# Interface substitutions in a nanobody designed against peptidyl-tRNA hydrolase

The target was peptidyl-tRNA hydrolase from Eumetazoa.

Target sequence: MAALVQYVVLRKDLQTGLGWPLGALIAQACHAATAVIHLHYEHPNTRAYLQQLDSMHKVVLEVADELTLTSLSETLNQAGIDHKLWMEQPENIATCIALRPYVKEEVHKYVKKFKLMK

Starting nanobody, numbered sequentially along the chain: DVQLVESGGGLVQAGGSLRLSCAASGFTFSSSTMYWGRQAPGKGREWVSGIGPESGGAAYASSVKGRFTISRDNAKNTLYLQMNNLKPEDTALYYCARREYYDGLLYAYWGQGTQVTVSS

The predicted pose of the binder on its target:
Amino acid sequence: MAALVQYVVLRKDLQTGLGWPLGALIAQACHAATAVIHLHYEHPNTRAYLQQLDSMHKVVLEVADELTLTSLSETLNQAGIDHKLWMEQPENIATCIALRPYVKEEVHKYVKKFKLMK
Amino acid sequence: DVQLVESGGGLVQAGGSLRLSCAASGFTFSSSTMYWGRQAPGKGREWVSGIGPESGGAAYASSVKGRFTISRDNAKNTLYLQMNNLKPEDTALYYCARREYYDGLLYAYWGQGTQVTVSS
Repeated sequence: MAALVQYVVLRKDLQTGLGWPLGALIAQACHAATAVIHLHYEHPNTRAYLQQLDSMHKVVLEVADELTLTSLSETLNQAGIDHKLWMEQPENIATCIALRPYVKEEVHKYVKKFKLMK
Repeated sequence: DVQLVESGGGLVQAGGSLRLSCAASGFTFSSSTMYWGRQAPGKGREWVSGIGPESGGAAYASSVKGRFTISRDNAKNTLYLQMNNLKPEDTALYYCARREYYDGLLYAYWGQGTQVTVSS
């Protein structure tokens, strides 16, 4: 049985550069993850992922800055990979990408160069 | 009450430089994350740069990275934006903001702005 995972990619410079507190960073990931699930609610993998309420898996990765994050979103768009780029208001800055649930091997090549968020 | 007053805008030729200032009062400036943002005519707001509390790590929008430098003087409660190699597309109303995390929400207090016009 292939495991479903939700990748989340968060800007590290919100913390290290802008001094955002941990709660604000967590909220960005929650925004993106919630939004992408809603957008792709009818996808079979999203539905299967949501049936595992006690055992969901997410992988949270970091990127250095906004340009790297938005470049990833463009790459995912061109590859047809479903995701949400979260734009924080009122500043209208990109903060986080969340992919819908995928089998890891289907999307690994797009995210393998990014480190776990620490 | 929080007050943010921008100054230092003006008309400058492409390739030129300007330094913007933002005088802050009504809050603990040194412990606040501060931003510069801008709004060009007929366009939406664009975040330009931010600086964290205290000694302040800085971040920049890709459109200004390498040309603009954000800094702060915590003793004077003043935020700065040094803008070098200005381009016509940098023409905008520039405003500073305090970014706040309050009751689980991110919130920003914005100043009134200072106009920067870059002629070609």

All structures and changes in binding described here were predicted by computation, not measured.

## Round 1: Y35G and G52A

The substitutions Y35G in CDR1 and G52A in CDR2 were computed to be strongly unfavorable, so the starting nanobody remained the working design. Binder Tyr35 had rested against target Leu18 and Glu91 and hydrogen-bonded to target Trp20, while binder Gly52 had formed a backbone-to-backbone hydrogen bond with target Gly17. The variant could not be placed reliably on the target. Removing the phenolic side chain or crowding the backbone contact with a methyl group could each explain the result.

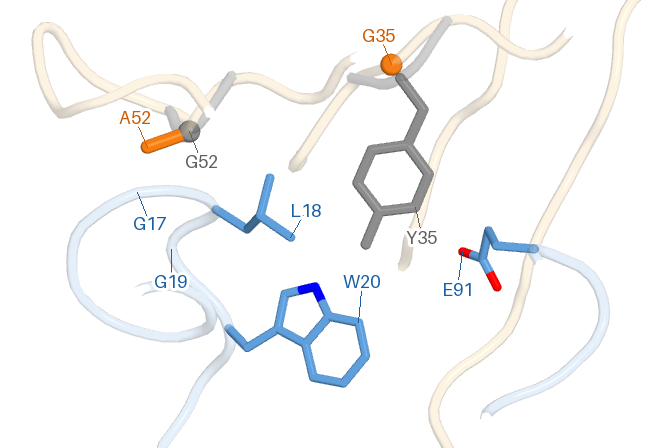
G52A and Y35G beside target Gly17, Leu18, Trp20 and Glu91, with old side chains in gray, new ones in orange and target residues in blue. The close-ups each come from a single predicted structure, whose polar contacts are dashed; the description keeps to bonds found in a majority of the models.

## Round 2: G50Q and I51L

Changing CDR2 with G50Q and I51L was also computed to be strongly unfavorable. Both original residues had only grazed target Leu18, with binder Ile51 also brushing target Gly17. No dependable model of the new complex emerged, but a glycine with so little contact may still matter by leaving room that glutamine would fill.

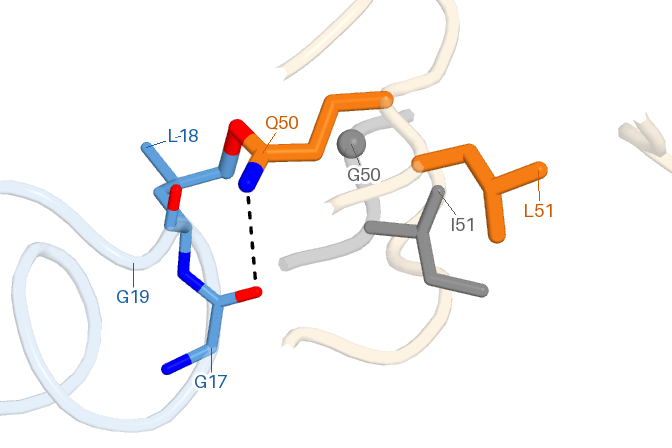
G50Q and I51L near target Gly17, Leu18 and Gly19.

## Round 3: A58Y and A108F

Together, A58Y in CDR2 and A108F in CDR3 were computed to be neutral and were not kept. Where the alanines had made marginal contact, binder Tyr58 formed a main-chain hydrogen bond with target Gly17, and binder Phe108 lay against target Pro90 and Glu91. Elsewhere, binder Trp47 exchanged target Leu18 for Glu66, and binder Tyr101 and Leu106 lost their packing against target Gly23 and Trp20, respectively. The gains and losses may have cancelled.

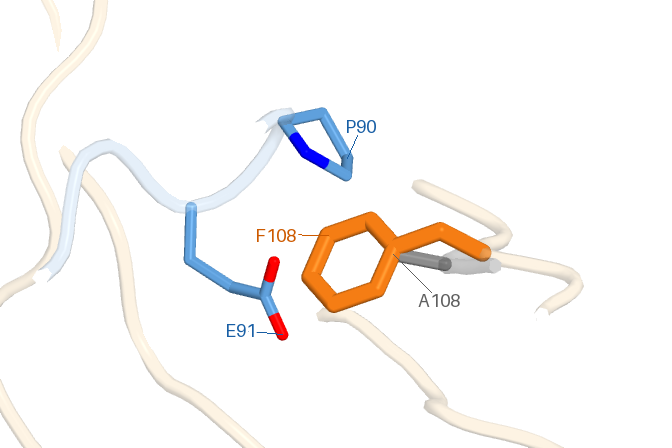
A108F beside target Pro90 and Glu91.

## Round 4: Y35K and G50I

The pairing of Y35K with G50I was computed to be highly unfavorable, and its binding geometry was uncertain. A flexible, charged lysine was probably a poor replacement for the ring of binder Tyr35 against target Leu18, even with the acidic target Glu91 nearby. Isoleucine at binder position 50 may also have crowded that leucine.

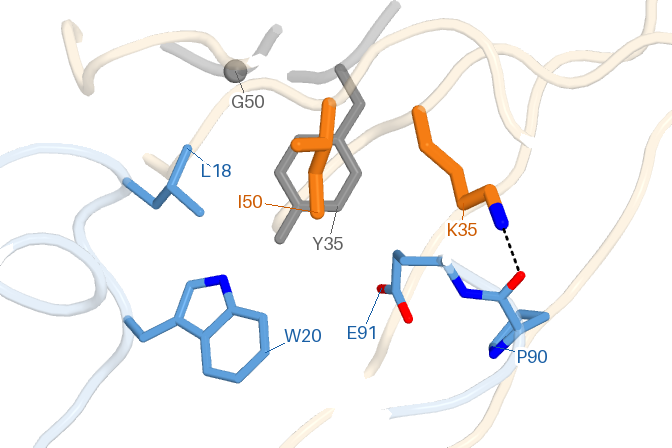
Y35K and G50I with target Leu18, Trp20, Pro90 and Glu91.

## Round 5: G57A and A59E

In CDR2, G57A with A59E was computed to be strongly unfavorable. Binder Gly57 had skimmed target Thr16 through Leu18, and binder Ala59 had sat against target Leu18. The new contacts could not be established. Glutamate may have brought a negative charge too close to that nonpolar leucine and to target Asp13, or the loop may have needed glycine's flexibility at position 57.

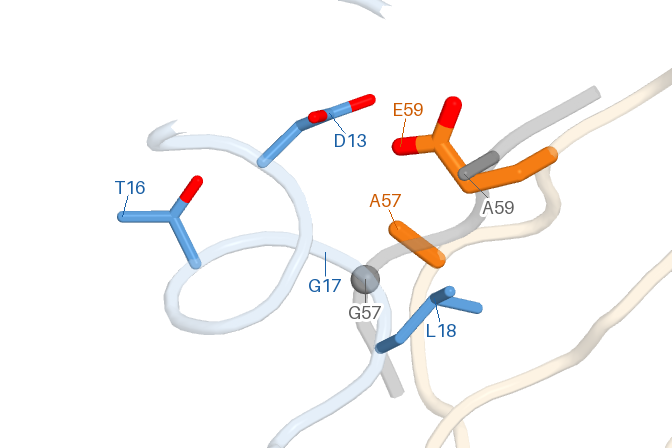
A59E and G57A near target Asp13, Thr16, Gly17 and Leu18.

## Round 6: P53F and A108G

A large unfavorable change was computed for P53F with A108G. Binder Pro53 had lightly contacted target Leu18 and Gly19, as binder Ala108 had target Pro90. These slight contacts did not explain the loss, and the variant had no trustworthy placement. Removing a proline and adding a glycine both loosen a backbone, so the shapes of CDR2 and CDR3 may have suffered.

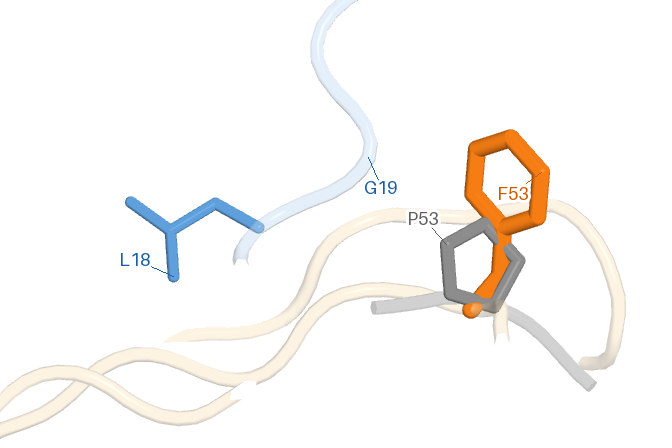
P53F beside target Leu18 and Gly19.

## Round 7: A58H and A59T

The substitutions A58H and A59T were computed to make little difference, and the working design stayed as it was. Binder His58, like alanine, only brushed target Gly17, while binder Thr59 kept the contact with target Leu18 and reached target Asp13. Binder Gly57 and Arg99 gained hydrogen bonds to the target backbone at Gly17 and Gln89, respectively, but binder Trp47 lost its packing against target Leu18. Position 59 thus appeared to tolerate a small, uncharged replacement.

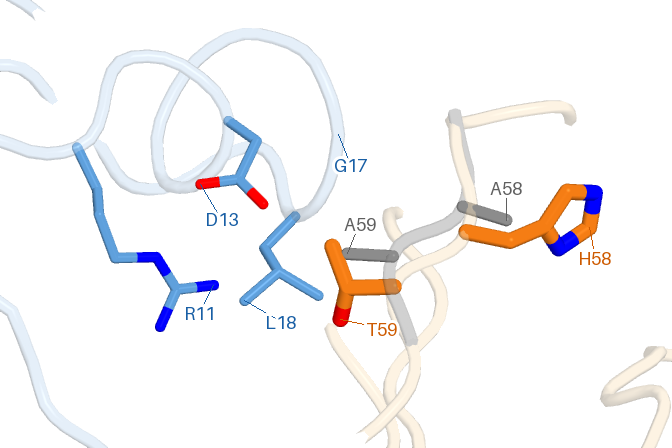
A59T and A58H with target Arg11, Asp13, Gly17 and Leu18.

## Round 8: G52M and Y101Q

Combining G52M with Y101Q in CDR3 was computed to be highly unfavorable. Binder Tyr101 had covered target Pro21, Gly23 and Ala24, a largely nonpolar patch probably better suited to a ring than to an amide. Methionine may have obstructed the close approach of binder position 52 to target Gly17. Without a reliable structure for the variant, neither explanation could be confirmed.

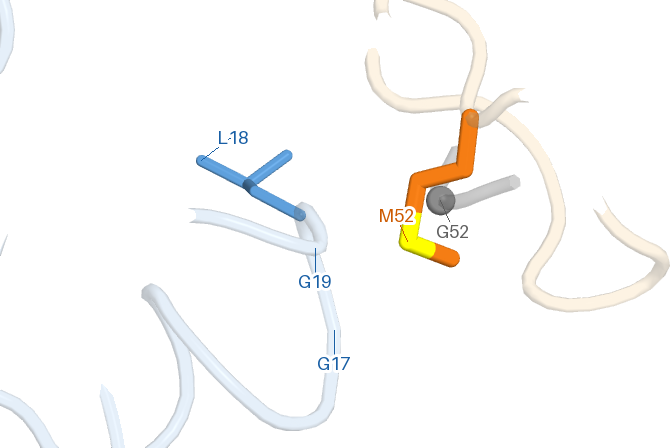
G52M near target Gly17, Leu18 and Gly19.

## Round 9: R99E and Y101T

The CDR3 substitutions R99E and Y101T were computed to be strongly unfavorable and left the binding mode unresolved. Binder Arg99 had formed salt bridges with target Glu88 and Glu91, so reversing its charge probably turned attraction into repulsion. Threonine at binder position 101 also removed the ring that had lain over target Pro21 and Ala24.

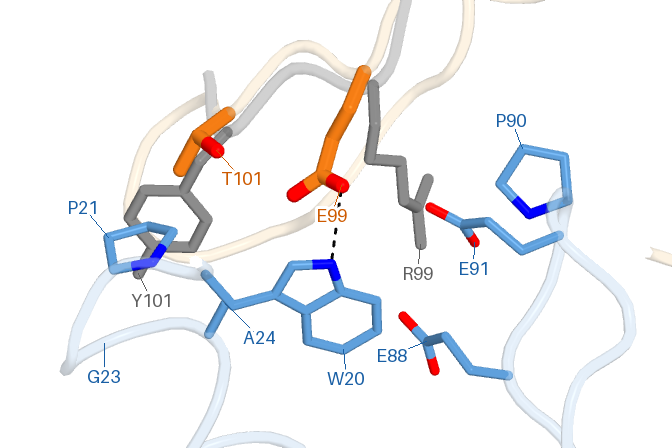
R99E and Y101T with target Pro21, Gly23, Ala24, Glu88 and Glu91.

## Round 10: Y35L and P53W

For Y35L with P53W, the computed effect was very unfavorable, and no credible complex was obtained. Leucine preserved hydrophobic character at binder position 35 but could not supply tyrosine's hydrogen bond to target Trp20. Tryptophan may have been too bulky, or too poor a backbone constraint, where binder Pro53 had just reached target Leu18 and Gly19.

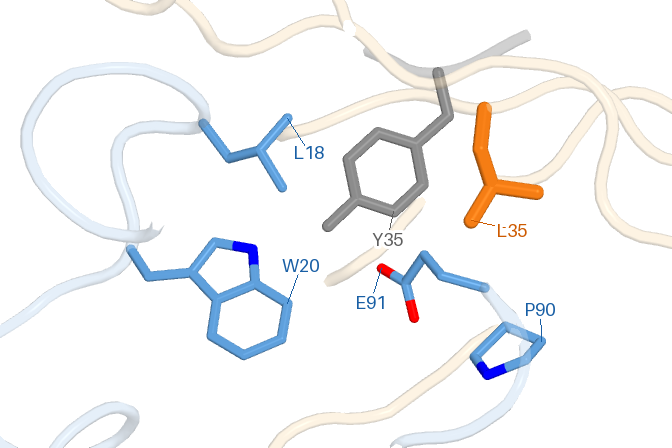
Y35L beside target Leu18, Trp20, Pro90 and Glu91.

## Round 11: T33Y and G57L

Introducing T33Y in CDR1 along with G57L was computed to be unfavorable, though less severely than the earlier losses. Binder Thr33 had both nestled against target Leu18 and hydrogen-bonded to its backbone. The new arrangement was uncertain, but tyrosine carries its hydroxyl much farther out and probably could not reproduce that bond. Leucine also added bulk where binder Gly57 had passed close to the target.

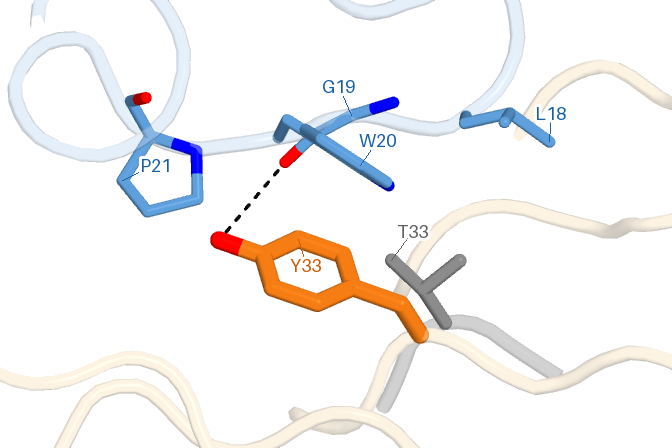
T33Y near target Leu18, Gly19, Trp20 and Pro21.

## Round 12: Y35F and G57K

The combination of Y35F and G57K was computed to be strongly unfavorable, again without a well-defined complex. Phenylalanine retained the ring of binder Tyr35 but lacked the hydroxyl for bonding to target Trp20. This hinted that the hydroxyl mattered, although replacing binder Gly57 with a long, charged lysine could equally have caused the loss.

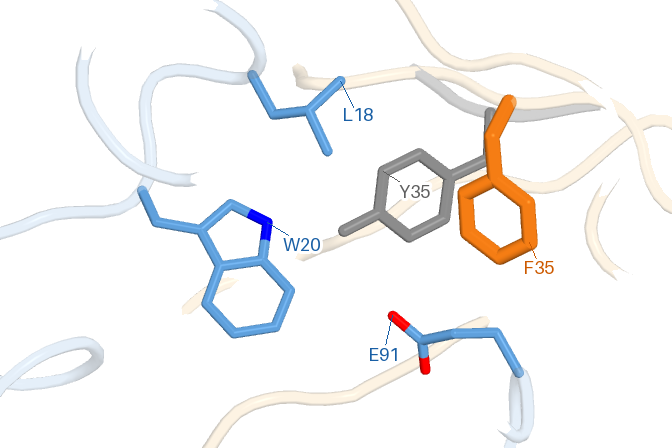
Y35F with target Leu18, Trp20 and Glu91.

## Round 13: G52E and R99L

Made together, G52E and R99L were computed to be highly unfavorable. The variant could not be positioned with confidence, but leucine had no charge with which to replace the salt bridges from binder Arg99 to target Glu88 and Glu91. Glutamate, like alanine and methionine before it, may have left binder position 52 unable to approach target Gly17.

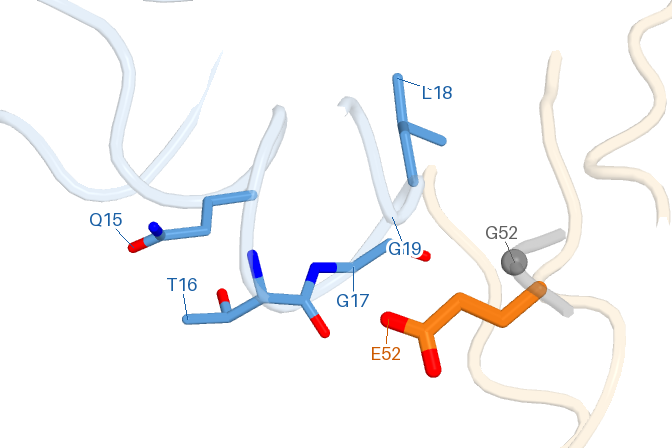
G52E alongside target Gln15 through Gly19.

## Round 14: A58G and Y101F

The pairing of A58G with Y101F was computed to be strongly favorable, and this variant became the working design. Binder Phe101 kept the contacts with target Pro21 and Ala24 and exchanged target Gly23 for Trp20. Binder Gly58, like alanine, scarcely met target Gly17. Binder Tyr35 gained a hydrogen bond to target Glu91 while losing its packing against target Leu18, and binder Leu106 no longer lay against target Trp20 or Ala24.

A ring without a hydroxyl plausibly suited the nonpolar patch better, since burying a polar group without a partner is costly. Glycine may also have let CDR2 settle, so the gain could not be assigned to either substitution alone.

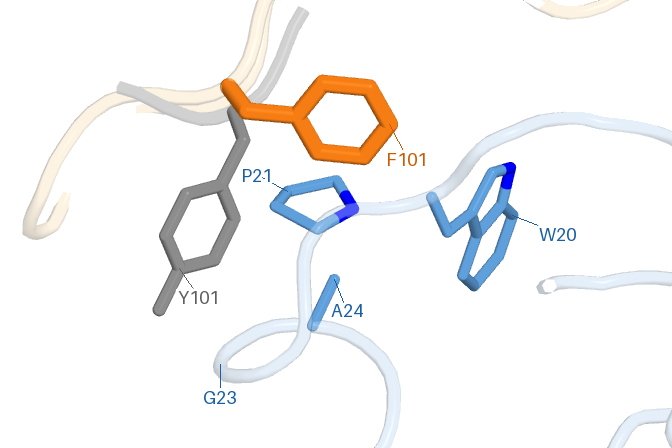
Y101F beside target Trp20, Pro21, Gly23 and Ala24.

## Round 15: S55T and L106I

On the new working design, S55T in CDR2 and L106I in CDR3 were computed to be favorable, and both were carried forward. Binder Ser55 had made no consistent contact, whereas Thr55 rested against target Thr16 and Gly17 and hydrogen-bonded to the backbone of the latter. Threonine's extra methyl group may have added packing and helped orient its hydroxyl. Binder position 106 remained peripheral, grazing target Glu88 and Gln89 as leucine and target Glu88 and Pro90 as isoleucine. The effects of the two substitutions were not separated.

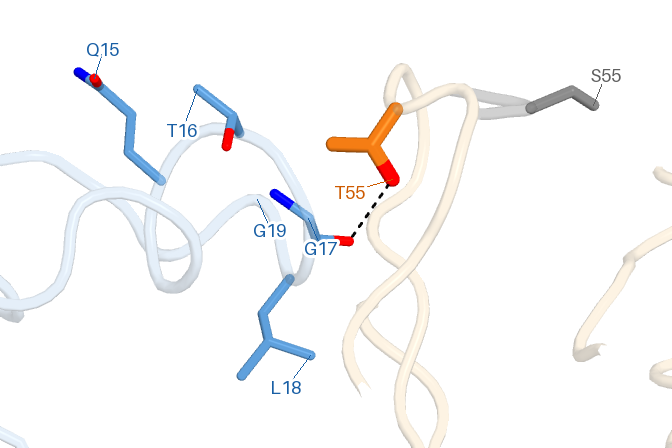
S55T near target Gln15 through Gly19, with the old binder superimposed on the new pose.

## Round 16: T55S and Y102W

The reversion T55S, combined with Y102W in CDR3, was computed to be roughly neutral and was not adopted. Binder Ser55 lost threonine's contacts with target Thr16 and Gly17, and neither aromatic residue at binder position 102 engaged the target steadily. The contacts did not explain the unchanged outcome. Either tryptophan compensated indirectly, or Thr55 contributed less than its contacts suggested.

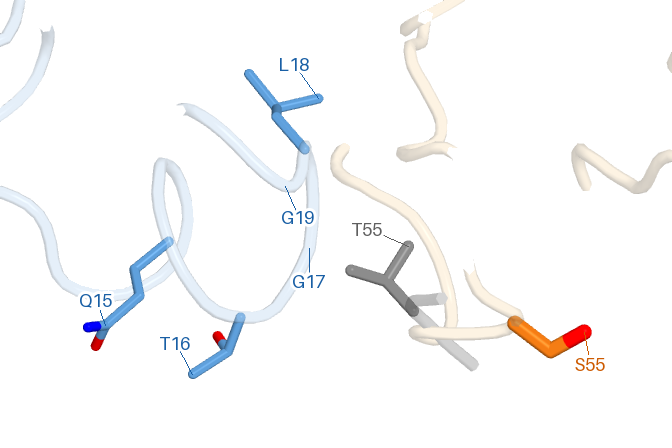
T55S alongside target Gln15 through Gly19.

## The resulting design and what the target favors

The best design was that of round 15, carrying S55T, A58G, Y101F and L106I. Its predicted binding was far better than that of the starting nanobody, and its interface was modelled with moderate confidence.

Final sequence: DVQLVESGGGLVQAGGSLRLSCAASGFTFSSSTMYWGRQAPGKGREWVSGIGPETGGGAYASSVKGRFTISRDNAKNTLYLQMNNLKPEDTALYYCARREFYDGLIYAYWGQGTQVTVSS

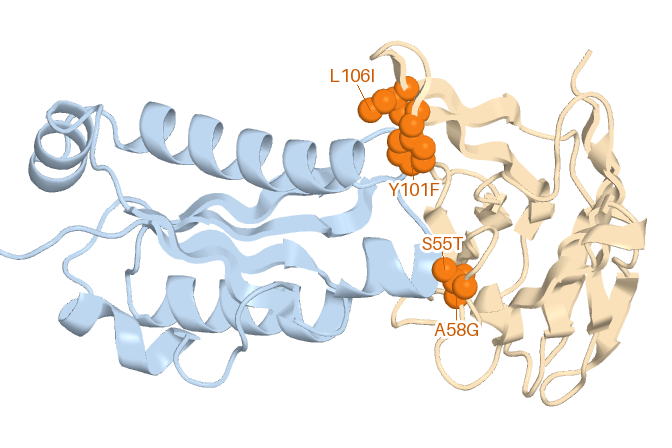
The whole final complex, with the target in pale blue, the binder in pale orange and the side chains that differ from the start as orange spheres.

The predictions favored a binder that fitted closely around target Gly17 and Leu18 using small residues. Binder Thr33, Gly52 and Thr55 hydrogen-bonded to that stretch of backbone, although the benefit of Thr55 itself remained uncertain. Binder position 59, against target Asp13 and Leu18, suited a small, uncharged side chain such as alanine or threonine.

Aromatic and basic residues carried the rest of the modelled interface. Binder position 35 was best as tyrosine, hydrogen-bonding to target Trp20 and Glu91, whereas the best design placed a nonpolar phenylalanine at position 101, against target Trp20, Pro21 and Ala24. Binder Arg99 supplied positive charge opposite target Glu88 and Glu91. In the binder framework, Trp47 lay against target Leu18, Glu91 and Ile93, and Lys65 paired with target Asp65, though neither binder residue was varied.

The predictions argued against adding side chains at binder Gly50, Gly52 or Gly57, replacing Tyr35 or Arg99, or placing large aromatics at positions 33 and 53. They also disfavored an acidic residue at binder position 59 and polar, nonaromatic residues at position 101. Because every substitution was made as part of a pair, these preferences remain inferences from combined effects.